# Mutating a minibinder against D-lactate dehydratase

A phenylalanine on a β-strand of D-lactate dehydratase lies in the middle of this binding site, between a strand and a helix of a 71-residue minibinder. All structures and outcomes here come from computation: they are plausible predictions that no experiment has checked.

Target sequence: MFKEDKESVAFHKDQSALWKNTSKLSDFAGKAKDFAAIFYVGGHGPMFDLALDHESQAIIKEFWEAGKVVSAVCHGPIALANVKLSDGSYLVDSSPVTGFTNVEEDQVQLSKYMPALLEDVLKKNGGKFEKATEPWGEKIVVGKSGRLITGQNPNSAAGVGKAIVEAIKS

Starting binder: QSSSKFIKRRIRTFEFGGFGVLIIIHFVKSFDSPSEKEIERKSLRNLLAFAEEEGNEELAEFLKEILEELQ

Predicted complex (target, then binder):
């Protein structure tokens, strides 16, 4: 792919070094066509910032509407939860999804410090929330068109990585 | 808003089978909580294992650097 196109190869070399060393999400606005997937990995950080981050939401929308894999694990799914698509619908609406559960948040005793509970936000916006039978069990959920990939908790992180690779190869 | 002064973002691109993947690792040390730290570290350790299984040395090195920062 990148090596078959002079512009793509040059872009890969020059922009790869920039992107590998940046912490600015804005550097990737308008760049979805150059990637196969976006993957949000979180502990609790996303809950306090990314849930309402319009720049992040715009990039996720761009990836999704460009036909790319959109994925997240643990609390990362909060970045997806409030994303609206061009037709005005929520990205997660009517899709199987998962994320850090209310029970898991209670067990780590952080529920009262959260601005919202991830499971509740996903359900509120139409997500068909799925979870492992037991807290901390591995759970990977592949939804919408095989491209919306979420993992429940830290034990699910490797499984989401594997699901992304499988989805990209399809 | 006050949580933003503790936000740490790591955003990198990686290739899997010739396909670019944009990975955002975004965490906030809003609380001095061992549970919050362990959740973050556990996710990263499991992703590191995945990166090593895939032979993705750049992703593995990146995850190791973040794990060291979270010590």
């Amino acid at each position: 792919m990148f090596k078959e196109d002079k512009e793509s190869v040059a872009f890969h070399k020059d922009q790869s070094a920039l992107w590998k060393n940046t912490s600015k999400l804005s550097d990737f606005a308008g760049k979805a066509k150059d990637f196969a997937a976006i993957f949000y990995v979180g502990g609790h950080g996303p809950m306090f910032d990314l849930a309402l981050d319009h720049e992040s939401q715009a990039i996720i929308k761009e990836f999704w509407e460009a036909g790319k894999v959109v994925s997240a694990v643990c609390h990362g799914p909060i970045a997806l939860a409030n994303v609206k698509l061009s037709d005005g619908s929520y990205l997660v609406d009517s899709s199987p999804v998962t994320g850090f559960t209310n029970v898991e948040e209670d067990q780590v005793q952080l529920s009262k410090y959260m601005p919202a509970l991830l499971e509740d936000v996903l359900k509120k916006n139409g997500g068909k929330f799925e979870k492992a039978t037991e807290p901390w069990g591995e759970k990977i959920v592949v939804g919408k068109s095989g491209r919306l990939i979420t993992g429940q908790n830290p034990n699910s992180a490797a499984g989401v990585g594997k699901a992304i690779v499988e989805a990209i190869k399809s | 808003q006050s949580s933003s002064k503790f936000i740490k973002r790591r955003i990198r691109t990686f290739e899997f089978g010739g396909f670019g993947v944009l990975i955002i690792i975004h965490f906030v040390k809003s609380f001095d909580s061992p549970s919050e730290k362990e959740i973050e570290r556990k996710s990263l350790r499991n992703l590191l294992a995945f990166a090593e299984e895939e032979g993705n040395e750049e992703l593995a090195e990146f995850l190791k650097e973040i794990l060291e920062e979270l010590q």

The binder's second strand pairs with the target's backbone from Ala36 to Val41, while its first strand and first helix cover the flanks. Each mutant is built on the running best, initially the starting binder, and compared with it. Residues belong to the binder unless marked as the target's.

## Thr13→Val, Phe16→Leu, Ile39→Ala, Asn46→Val

How does this set of substitutions fare?

It is computed to be strongly unfavorable. Ile39 packs against the target's Phe100, Val108, Trp136 and Pro154, whereas alanine only grazes target His44, probably leaving a hollow. Val46 forfeits a hydrogen bond to the target's backbone, Val13 loses target Trp19, and Leu16 loosens from target Val165.

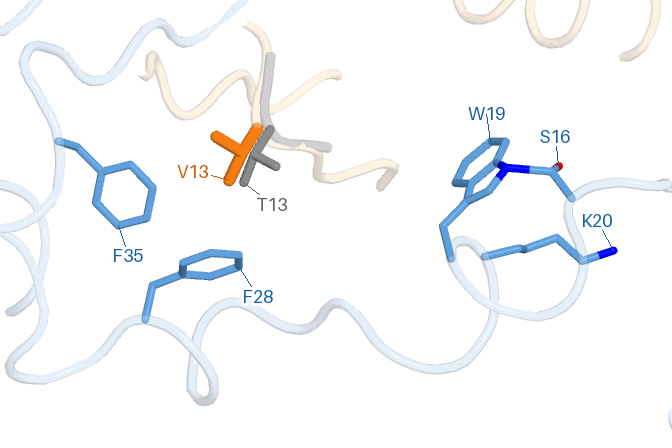
Thr13→Val near target Trp19, Phe28 and Phe35, with the old side chain gray, the new one orange and target residues blue. These views use one predicted model apiece and draw its polar contacts as dashes; the text follows the consensus of the predictions, so the two can differ.

## Ile11→Met, Gly20→Ala, His26→Tyr, Leu47→Tyr

What happens with two new tyrosines at the interface?

The mutant ranks far worse. Tyr26 loses the target's Gly45 and Asp49, Tyr47 loses target Val41, and Arg9's salt bridge to target Asp49 breaks. Met11 keeps isoleucine's partners and Ala20 stays paired, so the bulky rings are the likelier trouble.

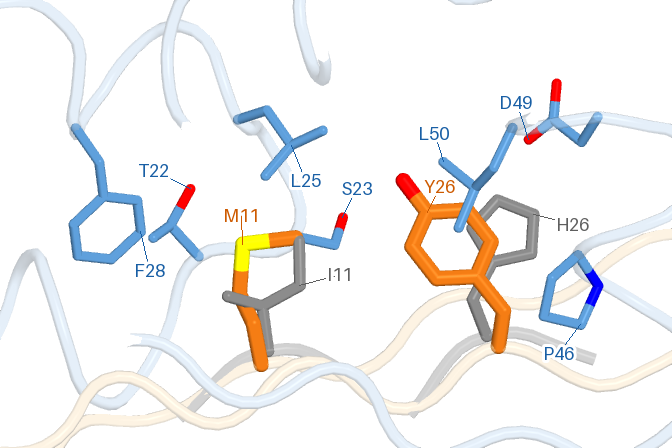
His26→Tyr and Ile11→Met with target Leu25, Phe28, Pro46 and Asp49.

## Ser4→Lys, Ile25→Val, His26→Thr, Asn46→Ser

What do smaller side chains do at 25, 26 and 46?

Together with Lys4, which has no steady target contact, they are predicted to stabilize the complex. Thr26, well suited to a strand, replaces histidine's hydrogen bond to target Asp49 with packing. Val25 still meets target Val41, and Ser46 bonds to the target's backbone at Ala158 as well as Pro154. No single mutation can be credited, and all four pass into the running best.

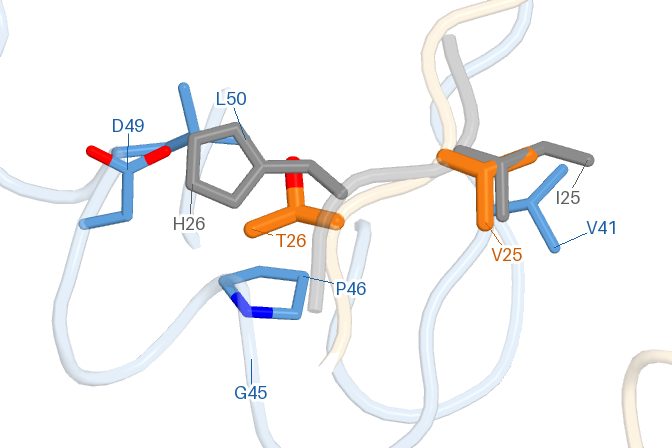
His26→Thr and Ile25→Val beside target Val41, Gly45, Pro46 and Asp49.

## Arg9→Glu, Phe19→Leu, Ile23→Val, Phe50→Tyr

How does a mutant with a reversed charge at 9 rank?

It ranks worse. Arg9 forms salt bridges with the target's Asp49 and Asp53, while glutamate brings a like charge near the latter, a probable penalty. Val23 also slackens against target Phe39. Leu19 keeps its partners, and Tyr50 trades target Val165 for a hydrogen bond to the backbone of target Gly161.

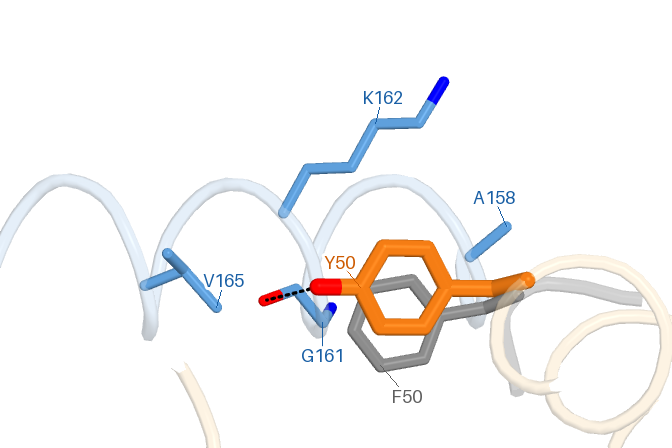
Phe50→Tyr against target Ala158, Gly161, Lys162 and Val165.

## Lys5→Trp, Ile11→Thr, Thr13→Trp, Leu22→Phe

What is the effect of three more aromatic residues?

The combination is computed to be unfavorable. Although Trp5 adds target Tyr113 and Phe22 retains leucine's contacts, Trp13 loses target Phe28, and Thr11 only skims the patch isoleucine covered. Crowding around target Phe28 may be responsible.

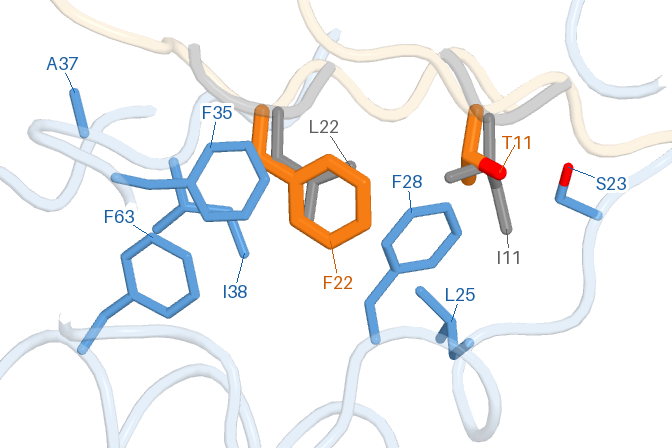
Leu22→Phe and Ile11→Thr around target Leu25, Phe28, Phe35 and Phe63.

## Arg12→Phe, Leu22→Met, Ile24→Arg

What follows when a charge enters the pairing strand?

These mutations are predicted to destabilize the complex severely. Ile24 sits among the target's Leu25, Ile38 and Tyr40. Arginine hydrogen-bonds to target Ser56 but gives up target Ile38, and burying its charge is probably costly. Met22 preserves leucine's contacts, and Phe12 settles on target Lys20.

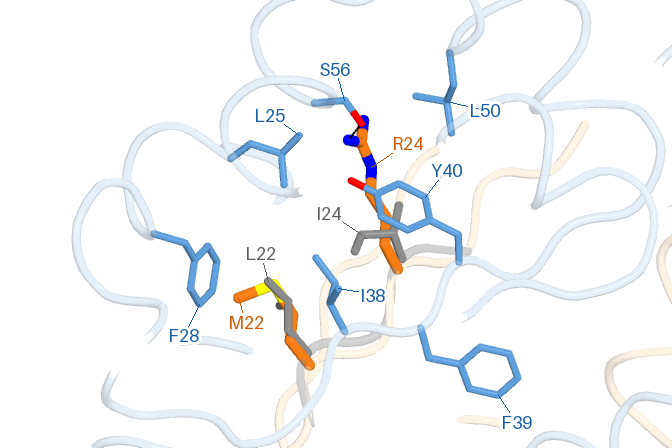
Leu22→Met and Ile24→Arg near target Leu25, Ile38, Tyr40 and Ser56.

## Glu15→Arg, Ile23→Thr, Ser33→Thr, Glu58→Asp

How does a polar residue at 23 fare in this company?

The mutant ranks worse. Ile23 packs on the target's Phe39, which the shorter threonine hardly reaches. As with valine, thinner cover of that ring is a plausible cause, though Arg15 also loses glutamate's contact with target Phe11. Positions 33 and 58 make only glancing contact.

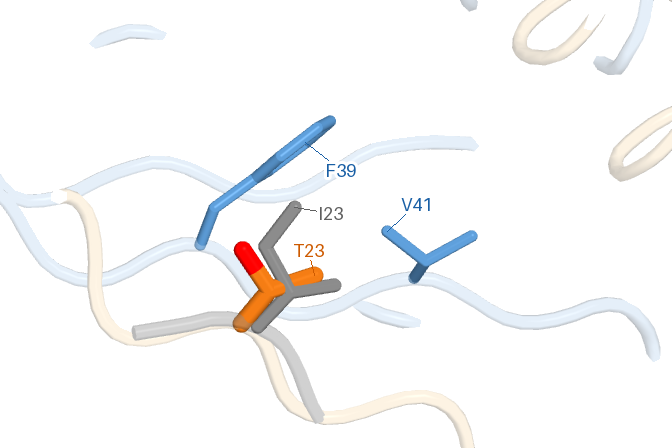
Ile23→Thr beside target Phe39 and Val41.

## Ile11→His, Thr26→Ile, Lys42→Ile

What comes of shifting hydrophobic bulk between positions?

The result is computed to be highly unfavorable. His11 abandons the target's Lys24 and Leu25. Ile26 exchanges target Asp49 for target Leu50, and Arg9 stops packing on that aspartate, so the acidic corner may be disturbed. Ile42 meets target Pro154, as lysine does.

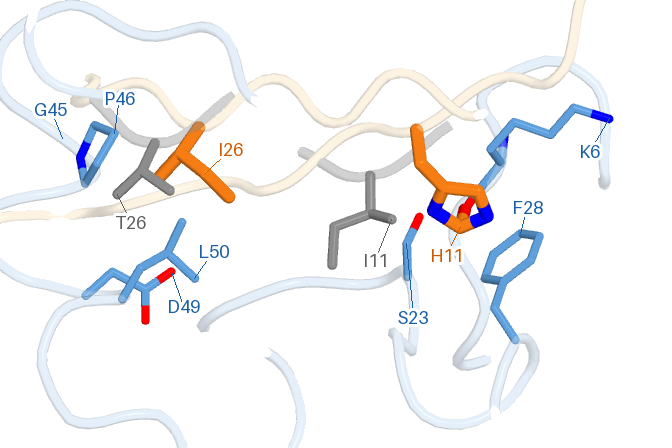
Thr26→Ile and Ile11→His with target Ser23, Phe28, Asp49 and Leu50.

## Lys8→Arg, Phe19→Lys, Ser43→Thr

What happens when lysine replaces an interface phenylalanine?

This mutant ranks better and becomes the running best, with all three mutations. Lys19 keeps the packing on the target's Ala36 and Ile168 and adds a hydrogen bond to the latter's backbone, which may explain the gain. Thr43, like serine, rests on target Pro154, and Arg8 has no lasting target contact.

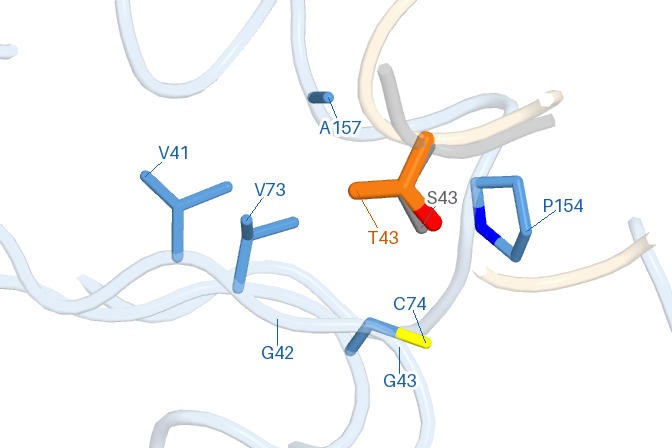
Ser43→Thr near target Val41, Cys74 and Pro154.

## Phe6→Val, Arg10→Lys, Ser33→Asp, Ser46→Glu

How much do Ser46's hydrogen bonds matter?

The ranking is essentially unchanged. Glu46 gives up both bonds and packs on target Pro154, while Asp33 settles against target Leu110. Positions 6 and 10 stay off the target. The bonds seem dispensable in this combination, and the running best stands.

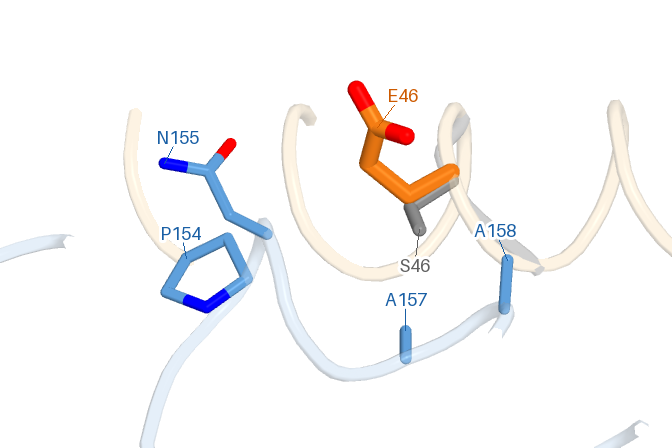
Ser46→Glu beside target Pro154, Asn155 and Ala158.

## Gly20→Tyr, Phe27→Thr, Val28→Asp, Thr43→Ile

What do larger residues at 20 and 43 bring?

No clear change is predicted, so nothing is carried forward. Ile43 adds the target's Gly42 and Cys74. Tyr20 gains target Phe35 but loses a backbone bond to target Ala37, while positions 27 and 28 remain marginal. Gains and losses may cancel.

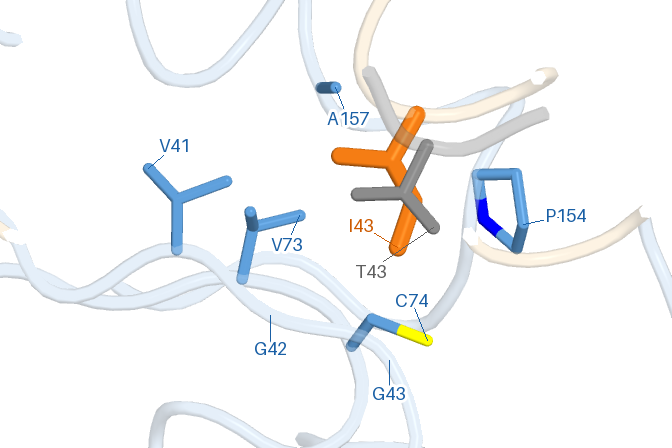
Thr43→Ile among target Gly42, Cys74 and Pro154.

## Ile11→Thr, Gly17→Ala, Gly20→Lys

How does threonine at 11 behave with these partners?

The mutant ranks level with the running best, which stays. Here Thr11 packs on the target's Leu25 and Phe28 and forms backbone hydrogen bonds with target Thr22 and Ser23. Ala17 reaches target Lys169, and Lys20 makes the same trade as tyrosine.

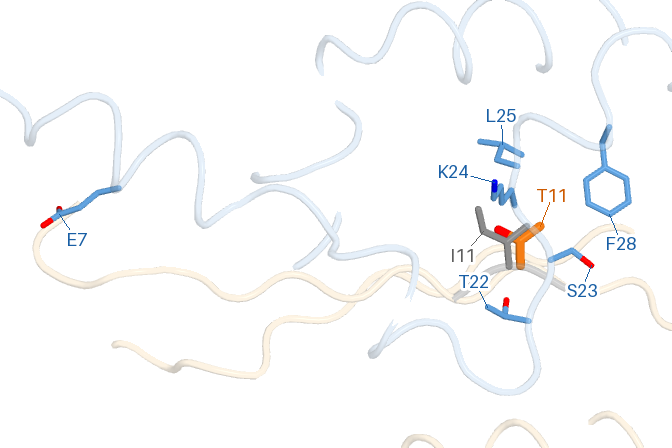
Ile11→Thr near target Thr22, Ser23, Leu25 and Phe28.

## Ile11→Thr, Gly20→Lys, Glu40→Met

What if methionine at 40 accompanies that pair instead?

The computed effect is neutral, and the running best remains. Met40 shifts contact from target Gly43 to target Gly42, and Thr11 again holds the target's Leu25 and Phe28. This suggests threonine alone does not explain the earlier decline alongside Trp13 and Phe22.

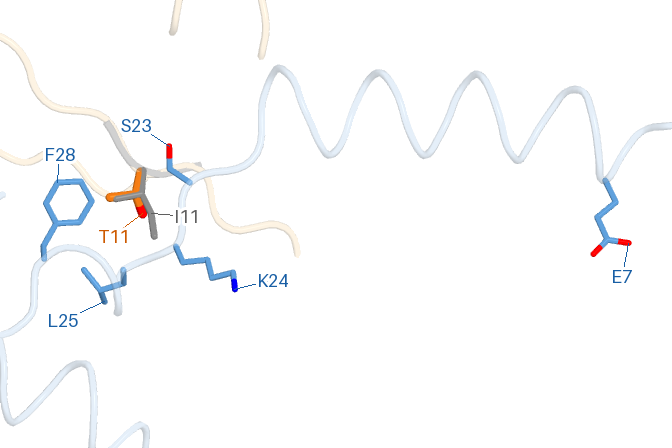
Ile11→Thr beside target Ser23, Lys24, Leu25 and Phe28.

## Ile11→Lys, Ile24→Trp, Glu65→Lys

How are long side chains received at 11 and 24?

The set is predicted to destabilize the complex. Lys11 bonds to the backbone of target Ser23 but leaves target Leu25 and Phe28. Trp24 extends to target Leu50 and Ser56 and, like arginine, loses target Ile38. Both positions seem to prefer compact residues. Lys65 is clear of the target.

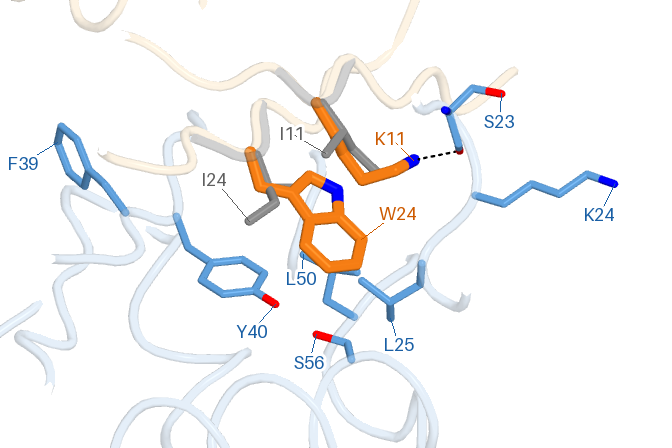
Ile24→Trp and Ile11→Lys with target Ser23, Leu25, Tyr40 and Leu50.

## Arg8→Gln, Ile23→Phe, Ser35→Leu, Glu54→Phe

What does extra hydrophobic surface do?

It leaves the ranking about the same, and the running best is retained. Phe23 maintains packing on target Phe39, unlike valine or threonine. Leu35 gains the target's Val108 and Gln109, and Phe54 its Lys162 and Val165, but Thr13 and Ile24 each lose a contact. Gln8 touches no target residue steadily.

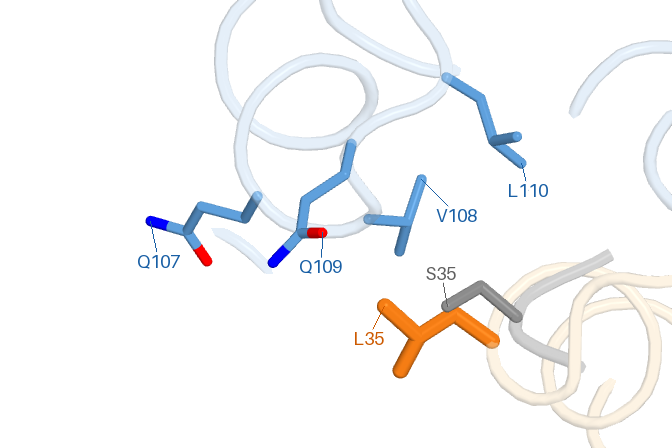
Ser35→Leu near target Val108, Gln109 and Leu110.

## Phe6→Trp, Phe50→Tyr, Glu53→Lys, Glu65→Gln

How much rides on Glu53's salt bridge?

The mutant ranks about equally and is not adopted. Lys53 loses the bridge to target Lys162, Tyr50 repeats its earlier trade, Trp6 takes over target Phe48 from Lys5, and Gln65 stays clear. The bridge appears expendable here, perhaps because surface ion pairs compete with water.

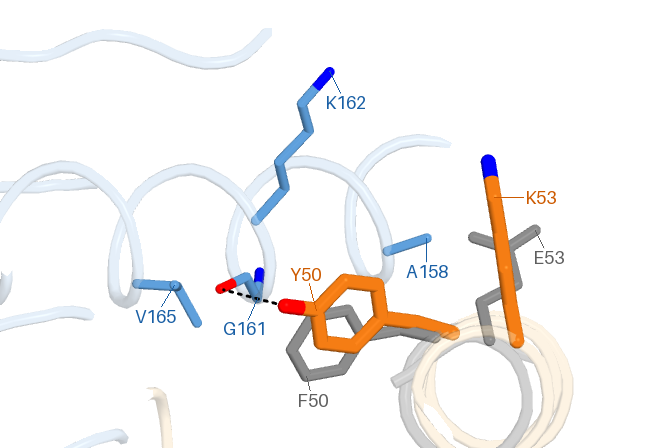
Phe50→Tyr and Glu53→Lys beside target Gly161, Lys162 and Val165.

## Arg9→Asp, Val28→Leu, Ser33→Val, Phe62→Asn

What is the result with aspartate at 9?

The mutant is computed to be very unfavorable. Asp9 loses both salt bridges and sits near target Asp49, where repulsion is likely. This comes despite Leu28's firmer packing on the target's His44, Gly45 and Phe48. Val33 and Asn62 barely alter the interface, though losing Phe62 could affect the binder's fold.

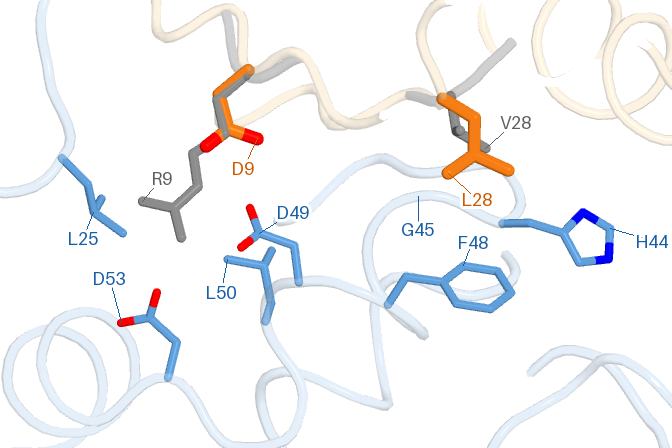
Arg9→Asp and Val28→Leu near target Phe48, Asp49 and Asp53.

## Arg9→Leu, Thr13→Ile, Glu36→Ala, Thr43→Glu

How does an uncharged residue at 9 compare?

This mutant ranks worse. Leu9 packs on target Leu25 but forms no salt bridges, the loss shared by every replacement of Arg9. Glu43 gains hydrogen bonds to the backbone of target Gly42 and Gly43, yet may bury its charge near target Val41 and Val73. Ala36 loses target Leu110, and Ile13 keeps threonine's partners.

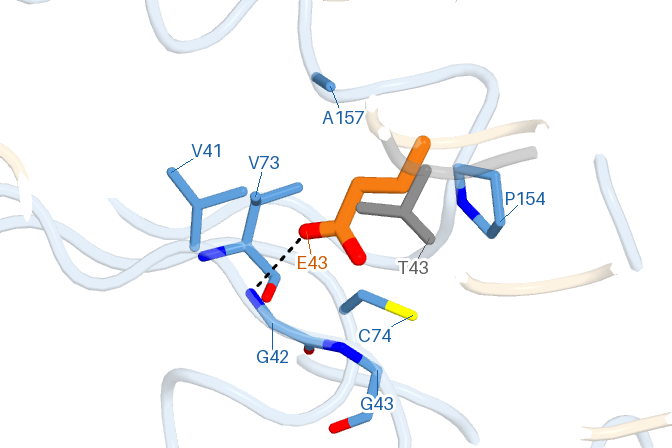
Thr43→Glu among target Val41, Gly42, Gly43 and Val73.

## What the target wants

The overall best combines Ser4→Lys, Lys8→Arg, Phe19→Lys, Ile25→Val, His26→Thr, Ser43→Thr and Asn46→Ser. It ranks better than the start, with a confidently predicted interface.

Final binder: QSSKKFIRRRIRTFEFGGKGVLIIVTFVKSFDSPSEKEIERKTLRSLLAFAEEEGNEELAEFLKEILEELQ

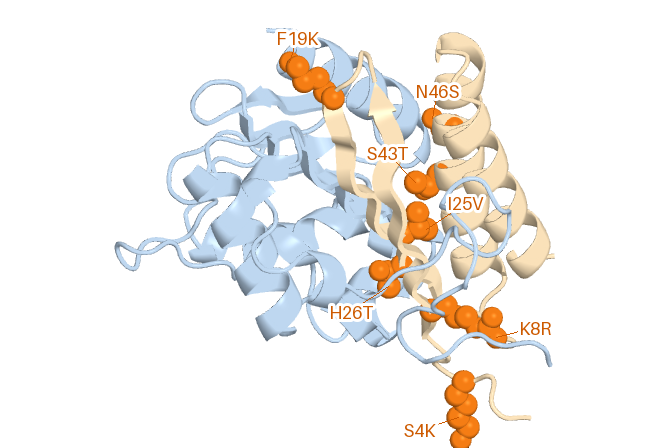
The final complex, with the target pale blue, the binder pale orange and the mutated side chains as orange spheres.

Because mutations come in groups, each preference is an inference. The predictions favor a paired strand with compact hydrophobic residues at 22 and 24, isoleucine or phenylalanine at 23 against target Phe39, and a small polar residue such as threonine at 26. On the flanks, they favor arginine at 9 for the target's Asp49 and Asp53, isoleucine or threonine at 11 for its Leu25 and Phe28, and lysine at 19. Along the helix, they favor keeping Ile39 near target Trp136, Leu47 on target Val41 and an aromatic residue at 50.

Positions 20, 46 and 53 look more forgiving. The predictions argue against acids at 9, charge or large rings at 24, tyrosine or isoleucine at 26, and shrinking 23 or 39.